Substitutions in a minibinder against an HTH IS408-type domain-containing protein

The target was an HTH IS408-type domain-containing protein from Actinomycetes.

Target sequence: MVRKIQAKLVLRLRAQGLSGRAIARSQGMSRRSVSDVLDAARAVGVGWDDVAGKTDGEVYALLFPGRGERESVYEQPDWARVHRELARVGVTLRILHGEYADGCRRTGKPHMGYDRFCKLYAAYVQKLA

Starting minibinder: MRSKEELKREIERYKREILREIIKYAKRNGLSKSELRYLIEDFEDYYRHFMEEFEKDPKKTFEDVEWNYYAFKNYFNKQ

Here is the predicted structure of the unmutated complex.
Amino acid sequence: MVRKIQAKLVLRLRAQGLSGRAIARSQGMSRRSVSDVLDAARAVGVGWDDVAGKTDGEVYALLFPGRGERESVYEQPDWARVHRELARVGVTLRILHGEYADGCRRTGKPHMGYDRFCKLYAAYVQKLA
Amino acid sequence: MRSKEELKREIERYKREILREIIKYAKRNGLSKSELRYLIEDFEDYYRHFMEEFEKDPKKTFEDVEWNYYAFKNYFNKQ
Repeated sequence: MVRKIQAKLVLRLRAQGLSGRAIARSQGMSRRSVSDVLDAARAVGVGWDDVAGKTDGEVYALLFPGRGERESVYEQPDWARVHRELARVGVTLRILHGEYADGCRRTGKPHMGYDRFCKLYAAYVQKLA
Repeated sequence: MRSKEELKREIERYKREILREIIKYAKRNGLSKSELRYLIEDFEDYYRHFMEEFEKDPKKTFEDVEWNYYAFKNYFNKQ
């Protein structure tokens, strides 16, 4: 599987003259993963100059449309709401996870566990700073 | 009353059954090998976090995993 941070890097190294084999070896990627990136770039018609100013996520979405829409089989919490509600007296992440899980149960969707919920919330908060 | 080891074995059984459902879904919808791998890795990552929670609260975690099992079956059958 090509990770989001690898797609732009592969195109950069290819532009520097490295073969697909050399890229795979240097980055600890499979030859197939490198080929998937290079083939996708050829199919879309882009090279390094076209993507140098884009983020890793933007490059990945350009090369692999639709894969970003399948990032999880689990319903994602409304992190903005979680963040706002935590400022209220007596509101805890345990309570908010319970509400999230109950919402998932009402709609017949799988829900993540509390430990994952807390870790993803912490990641959300770090992106705000 | 089930022991912690019994609950863990049942959670592992549910995990295996969900993985079978994911593979069936992938076949029905013509997912590529890389798409299937991503779906499995995503599922296993979230499942690993359930197992971390299991050490703190085995009964609650089992109930969550069991409910999720039926939710997964219904979800994948609707797709």

All structures and binding changes here were computed by a model, not measured.

1. His49Ser, in the binder's second helix, was predicted to bind about as well as the starting design, which remained the baseline. The histidine had hydrogen-bonded to target Arg116 and Lys119. In a shifted pose, serine bonded to the backbone of target Gly113, while binder Asp42 traded its bond to target Ser72 for a salt bridge with Arg116. The new polar contacts may have offset those lost.

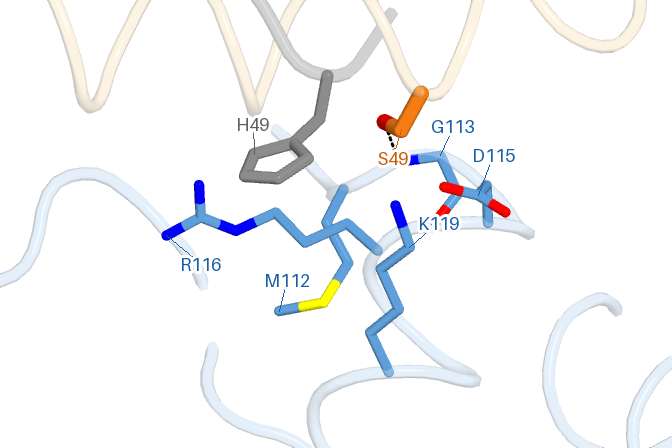
His49Ser, with the old side chain in gray, the new one in orange and target residues, including Gly113, Arg116 and Lys119, in blue. Dashes in these pictures mark polar contacts in a single prediction; some don't hold up in repeat predictions, and the text doesn't count them.

2. Asp42His, also in the second helix, was predicted to bind worse. Aspartate had rested against target Ser72 and hydrogen-bonded to it. The variant could not be placed reliably, so its contacts were unknown, but a bulkier, mostly neutral ring may be a poor substitute for a small carboxylate beside this loop.

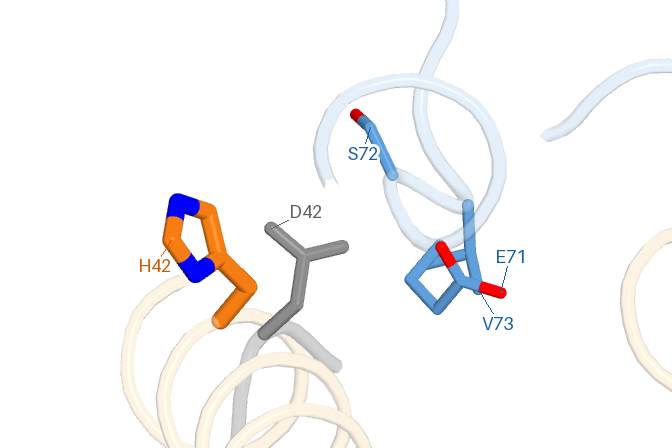
Asp42His beside target Glu71, Ser72 and Val73.

3. Asp45Lys in the second helix, with Trp67Tyr and Phe72Ile in the third, was expected to give a much stronger binder and became the baseline. Tryptophan had touched only target Arg105, whereas tyrosine also reached Lys109 and His111 and hydrogen-bonded to the backbone of Cys104 and Lys109. Binder Ile72 kept the phenylalanine's contacts with target Val73 and Pro110 but not Tyr74, and Lys45 lay against target Arg116 without the former salt bridge. The pose shifted too, adding contacts near the target's N-terminus. Anchoring by the tyrosine was a plausible contributor, though no substitution was tested alone.

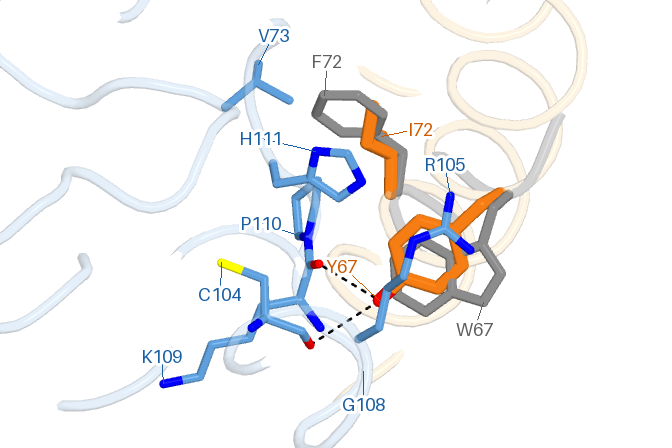
Trp67Tyr and Phe72Ile, with the binders superimposed, near target Val73, Cys104, Arg105, Lys109 and Pro110.

4. With Ile72Tyr, the design was predicted to bind far worse. Isoleucine had sat against the nonpolar side chains of target Val73 and Pro110, and no dependable pose emerged for the variant. Since phenylalanine had fitted here at the start, the trouble may have been the added hydroxyl, or less room for a ring after the pose shifted.

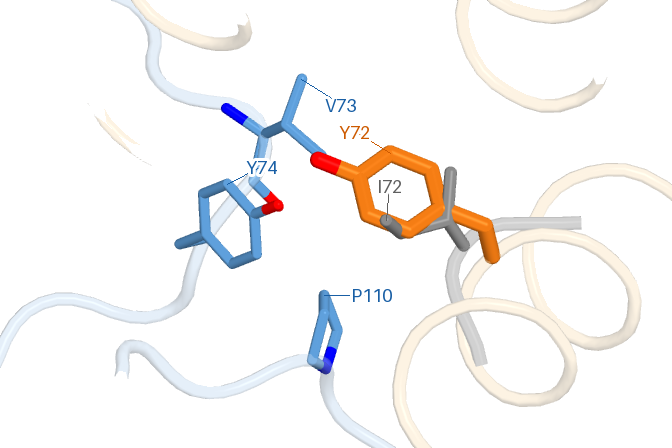
Ile72Tyr overlaid on the baseline pose, with target Val73, Tyr74 and Pro110.

5. Tyr75Met, late in the third helix, left predicted binding essentially unchanged and was not kept. Tyrosine had hydrogen-bonded to target Arg3 and touched Ile5. Methionine leaned on target Pro110 instead, and the salt bridge from binder Glu35 to target Lys4 disappeared. These N-terminal contacts therefore appeared replaceable.

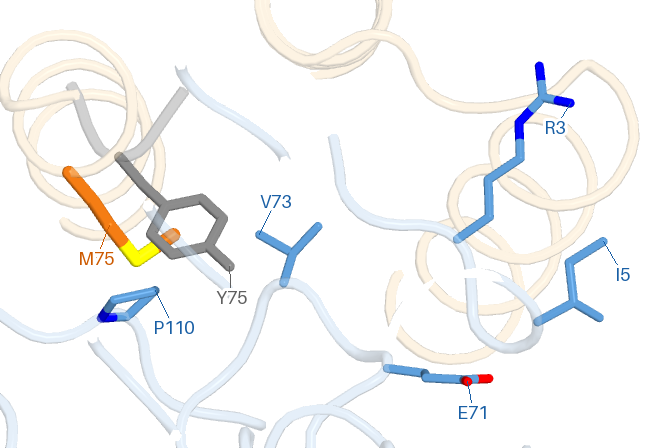
Tyr75Met among target Arg3, Ile5, Val73 and Pro110.

6. Phe50Tyr and Glu53Gln in the second helix, together with Ala71Leu in the third, were expected to make a much weaker binder. In the baseline, Phe50 touched target Tyr74, Met112 and Gly113, Glu53 hydrogen-bonded to the backbone of target Tyr114 and Asp115, and Ala71 met target Pro110. The variant's placement was uncertain. Added bulk or weaker backbone bonding could have been responsible, but this round could not separate them.

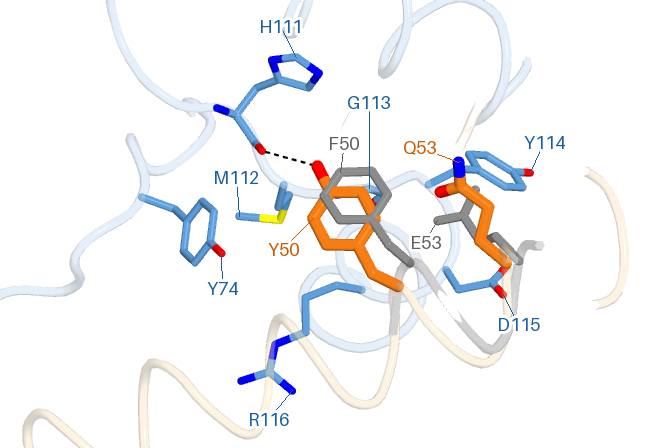
Phe50Tyr and Glu53Gln with target Tyr74 and the stretch from His111 to Arg116.

7. A variant combining Asn29Phe, in the first helix, with Glu53Phe and Tyr75Phe was predicted to bind far worse. Binder positions 29 and 75 lost their steady contacts, the former with target Asp56 and the latter with Arg3 and Ile5. Phe53 only grazed target Asp115, which also lost its salt bridge to binder Lys56. A phenyl ring cannot reproduce glutamate's hydrogen bonds to the target backbone, which may explain part of the decline.

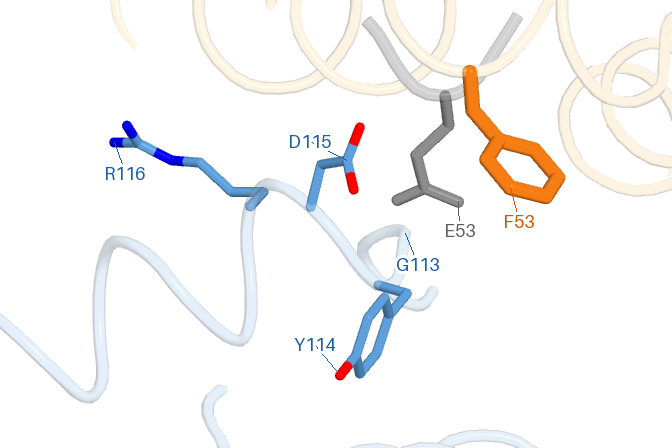
Glu53Phe next to target Gly113, Tyr114, Asp115 and Arg116.

8. Leu39Gln, Phe43Val and Lys56Arg, all in the second helix, gave a design that was predicted to bind better and was carried forward. Leucine had lain against target Ser72 and Val73, whereas glutamine hydrogen-bonded to the backbone of Glu71. Valine gave up most of phenylalanine's contact with target Tyr74, and arginine preserved the salt bridge to target Asp115. An amide may suit this loop's available backbone, although its contribution was not isolated.

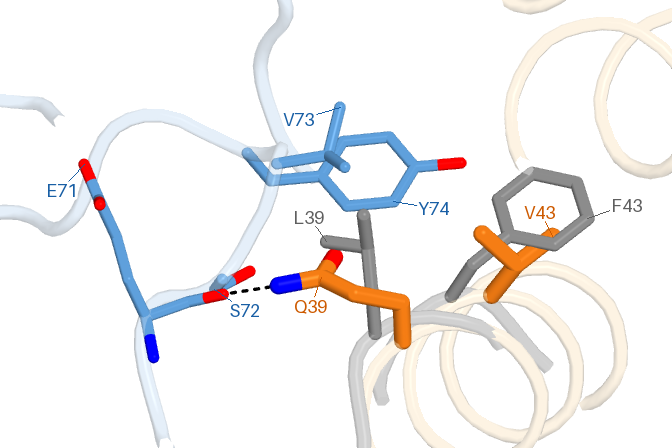
Leu39Gln and Phe43Val along target Glu71, Ser72, Val73 and Tyr74.

9. A much weaker binder was expected from Tyr38Asp, Phe50Leu and Glu53Lys, along the second helix. The substitutions removed the ring lying against target Arg70 and Glu71, the ring against Met112 and Gly113, and the carboxylate bonded to the backbone of Tyr114 and Asp115. No trustworthy complex was obtained. Lysine might seem a better neighbour for target Asp115, but its side chain cannot accept hydrogen bonds from backbone amides.

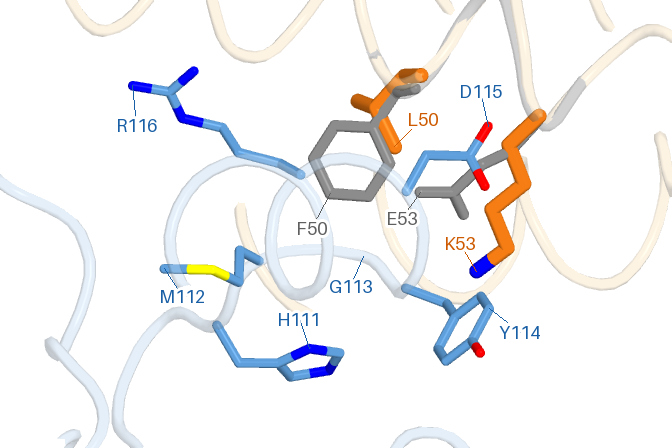
Glu53Lys and Phe50Leu overlaid on the baseline pose, beside target His111 through Arg116.

10. Asn29Phe, Glu53Arg and Ala71Arg, one in each helix, produced a variant predicted to bind far worse. Binder Asn29 had been hydrogen-bonded to the backbone of target Asp56, Glu53 to that of Tyr114 and Asp115, and Ala71 had sat against target Pro110. The new contacts could not be established. Arginine may have crowded the proline from position 71, and at position 53 it shared lysine's inability to accept hydrogen bonds.

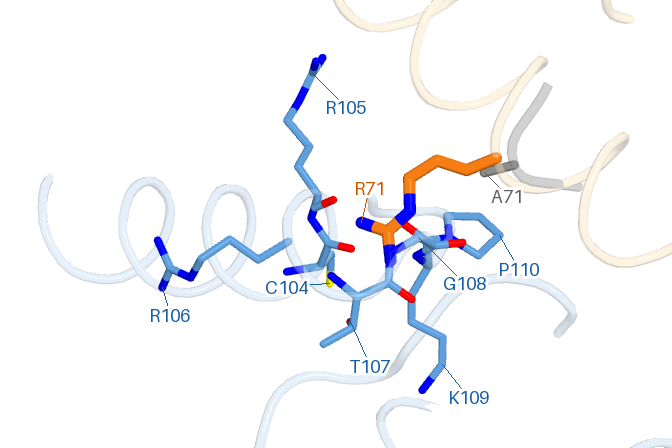
Ala71Arg overlaid on the baseline pose, with target Cys104 through Pro110.

11. With Glu53Asn, Tyr75Gln and the C-terminal Gln79Asp, the design was expected to be a far weaker binder. Its pose remained unresolved. Binder Gln79 had made no lasting contact, and position 75, near target Arg3 and Ile5, had already tolerated methionine. That pointed tentatively to position 53, where the shorter, neutral asparagine might not hold the target backbone.

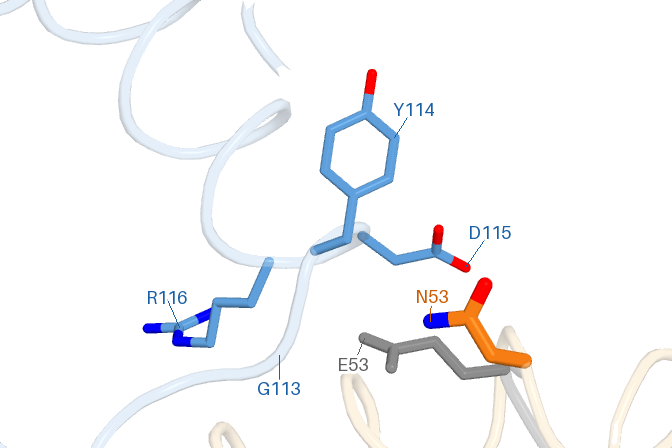
Glu53Asn overlaid on the baseline pose, near target Gly113, Tyr114 and Asp115.

12. The second-helix combination Tyr46Asp, His49Asp and Glu52Lys was predicted to bind worse. Asp46 lost the tyrosine's hydrogen bond to target Gln76 but formed a salt bridge with Arg116, and Asp49 paired with target Lys119. Position 52 exchanged one like-charge neighbour, target Asp115, for another, Lys119. Meanwhile binder Glu53, though unchanged, lost its bonds to the backbone of target Tyr114 and Asp115, which may have outweighed the new salt bridges.

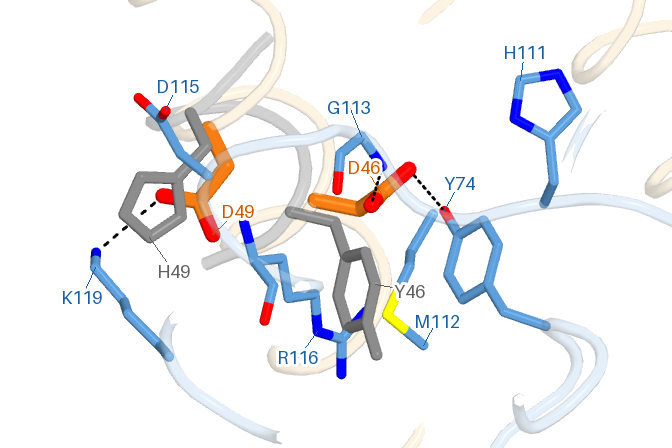
Tyr46Asp and His49Asp facing target Tyr74, Met112, Arg116 and Lys119.

13. Tyr46Asn alone was predicted to bind about the same, so the baseline stood. Tyrosine had contacted target Tyr74, Met112 and Arg116 and bonded to Gln76. Asparagine hydrogen-bonded to target Tyr74 and Arg116, while binder Asp42 gained a salt bridge to that arginine and binder Phe50 lost contact with target Met112. Polar contacts apparently compensated for the missing ring.

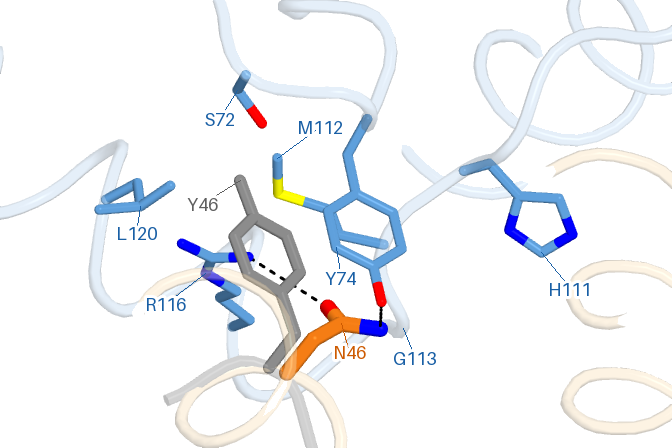
Tyr46Asn with target Tyr74, Met112 and Arg116.

14. Tyr47Met, in the second helix, was expected to yield a stronger binder and became the baseline. Both side chains only brushed target Tyr74. Elsewhere, binder Tyr38 lost contact with target Glu71, as did binder Tyr75 with target Arg3. The contacts did not explain the improvement.

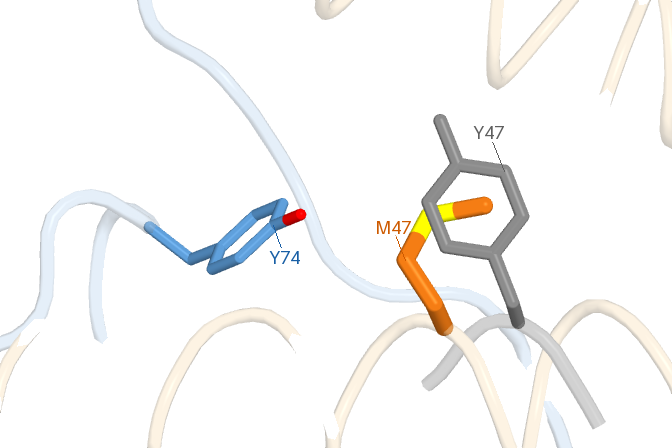
Tyr47Met beside target Tyr74.

15. On its own, Phe50Met was predicted to bind far worse. The phenylalanine had covered target Met112 and Gly113, and the variant had no reliable binding geometry. Glycine leaves its backbone accessible to a flat ring, a fit that flexible methionine may not match. This suggested that replacing Phe50 could also have contributed in rounds 6 and 9, where tyrosine added a hydroxyl and leucine removed the ring.

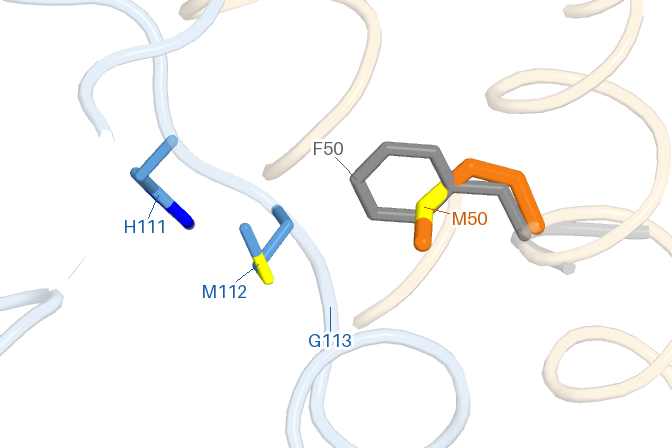
Phe50Met overlaid on the baseline pose, with target His111, Met112 and Gly113.

16. Asp42Glu, Tyr67Arg and Ile72Val together were expected to give a much weaker binder. They lengthened the acid bonded to target Ser72, removed the phenol bonded to the backbone of target Cys104 and Lys109, and shortened the side chain against target Val73 and Pro110. The variant could not be positioned with confidence, and any of these changes might have been responsible.

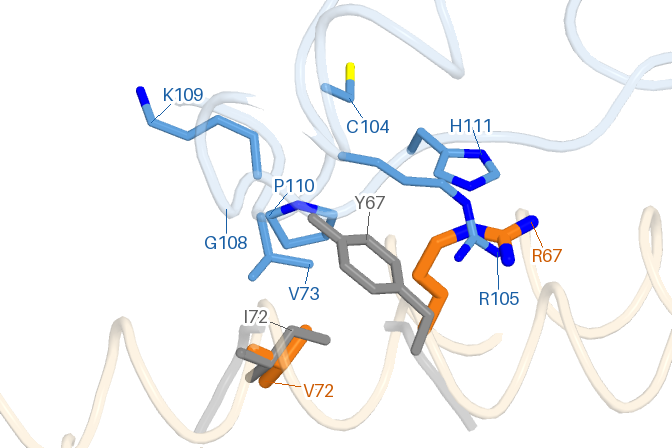
Tyr67Arg and Ile72Val overlaid on the baseline pose, near target Val73, Cys104, Arg105, Lys109 and Pro110.

The best design came from round 14 and was predicted to bind far better than the start, with a confidently modelled interface. It carried Leu39Gln, Phe43Val, Asp45Lys, Tyr47Met, Lys56Arg, Trp67Tyr and Phe72Ile.

Final sequence: MRSKEELKREIERYKREILREIIKYAKRNGLSKSELRYQIEDVEKYMRHFMEEFERDPKKTFEDVEYNYYAIKNYFNKQ

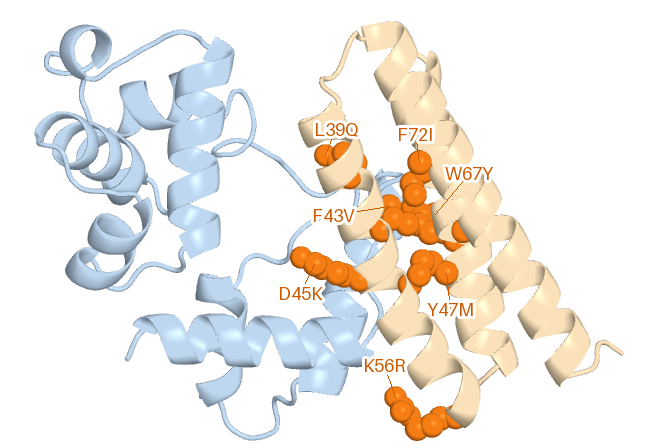
The whole final complex, with the target in pale blue, the binder in pale orange and side chains that differ from the start as orange spheres.

The predictions favored a binder whose second and third helices met the target's Arg70 to Gln76 loop and its Cys104 to Lys119 stretch, combining close packing with hydrogen bonds to the target backbone. Single substitutions supported phenylalanine at binder position 50, over target Met112 and Gly113; a nonpolar residue such as isoleucine at 72, against target Val73 and Pro110; and aspartate at 42, beside target Ser72. Methionine was preferred to tyrosine at 47, for no evident interfacial reason.

Combined substitutions gave less direct support to the binder's backbone-binding side chains, Gln39, Glu53 and Tyr67, and to a small residue at 71. Every variant replacing Glu53 was predicted to bind far worse, even though this acid sat near the like charge of target Asp115. Binder Arg56 and Asp64 supplied salt bridges to target Asp115 and Arg105, though their importance was not tested separately. Positions 46, 49 and 75 were more forgiving, accepting asparagine, serine and methionine respectively. The predictions argued against histidine at 42, tyrosine at 72, replacing Phe50, and gaining salt bridges at the expense of Glu53's hydrogen bonds to the target backbone.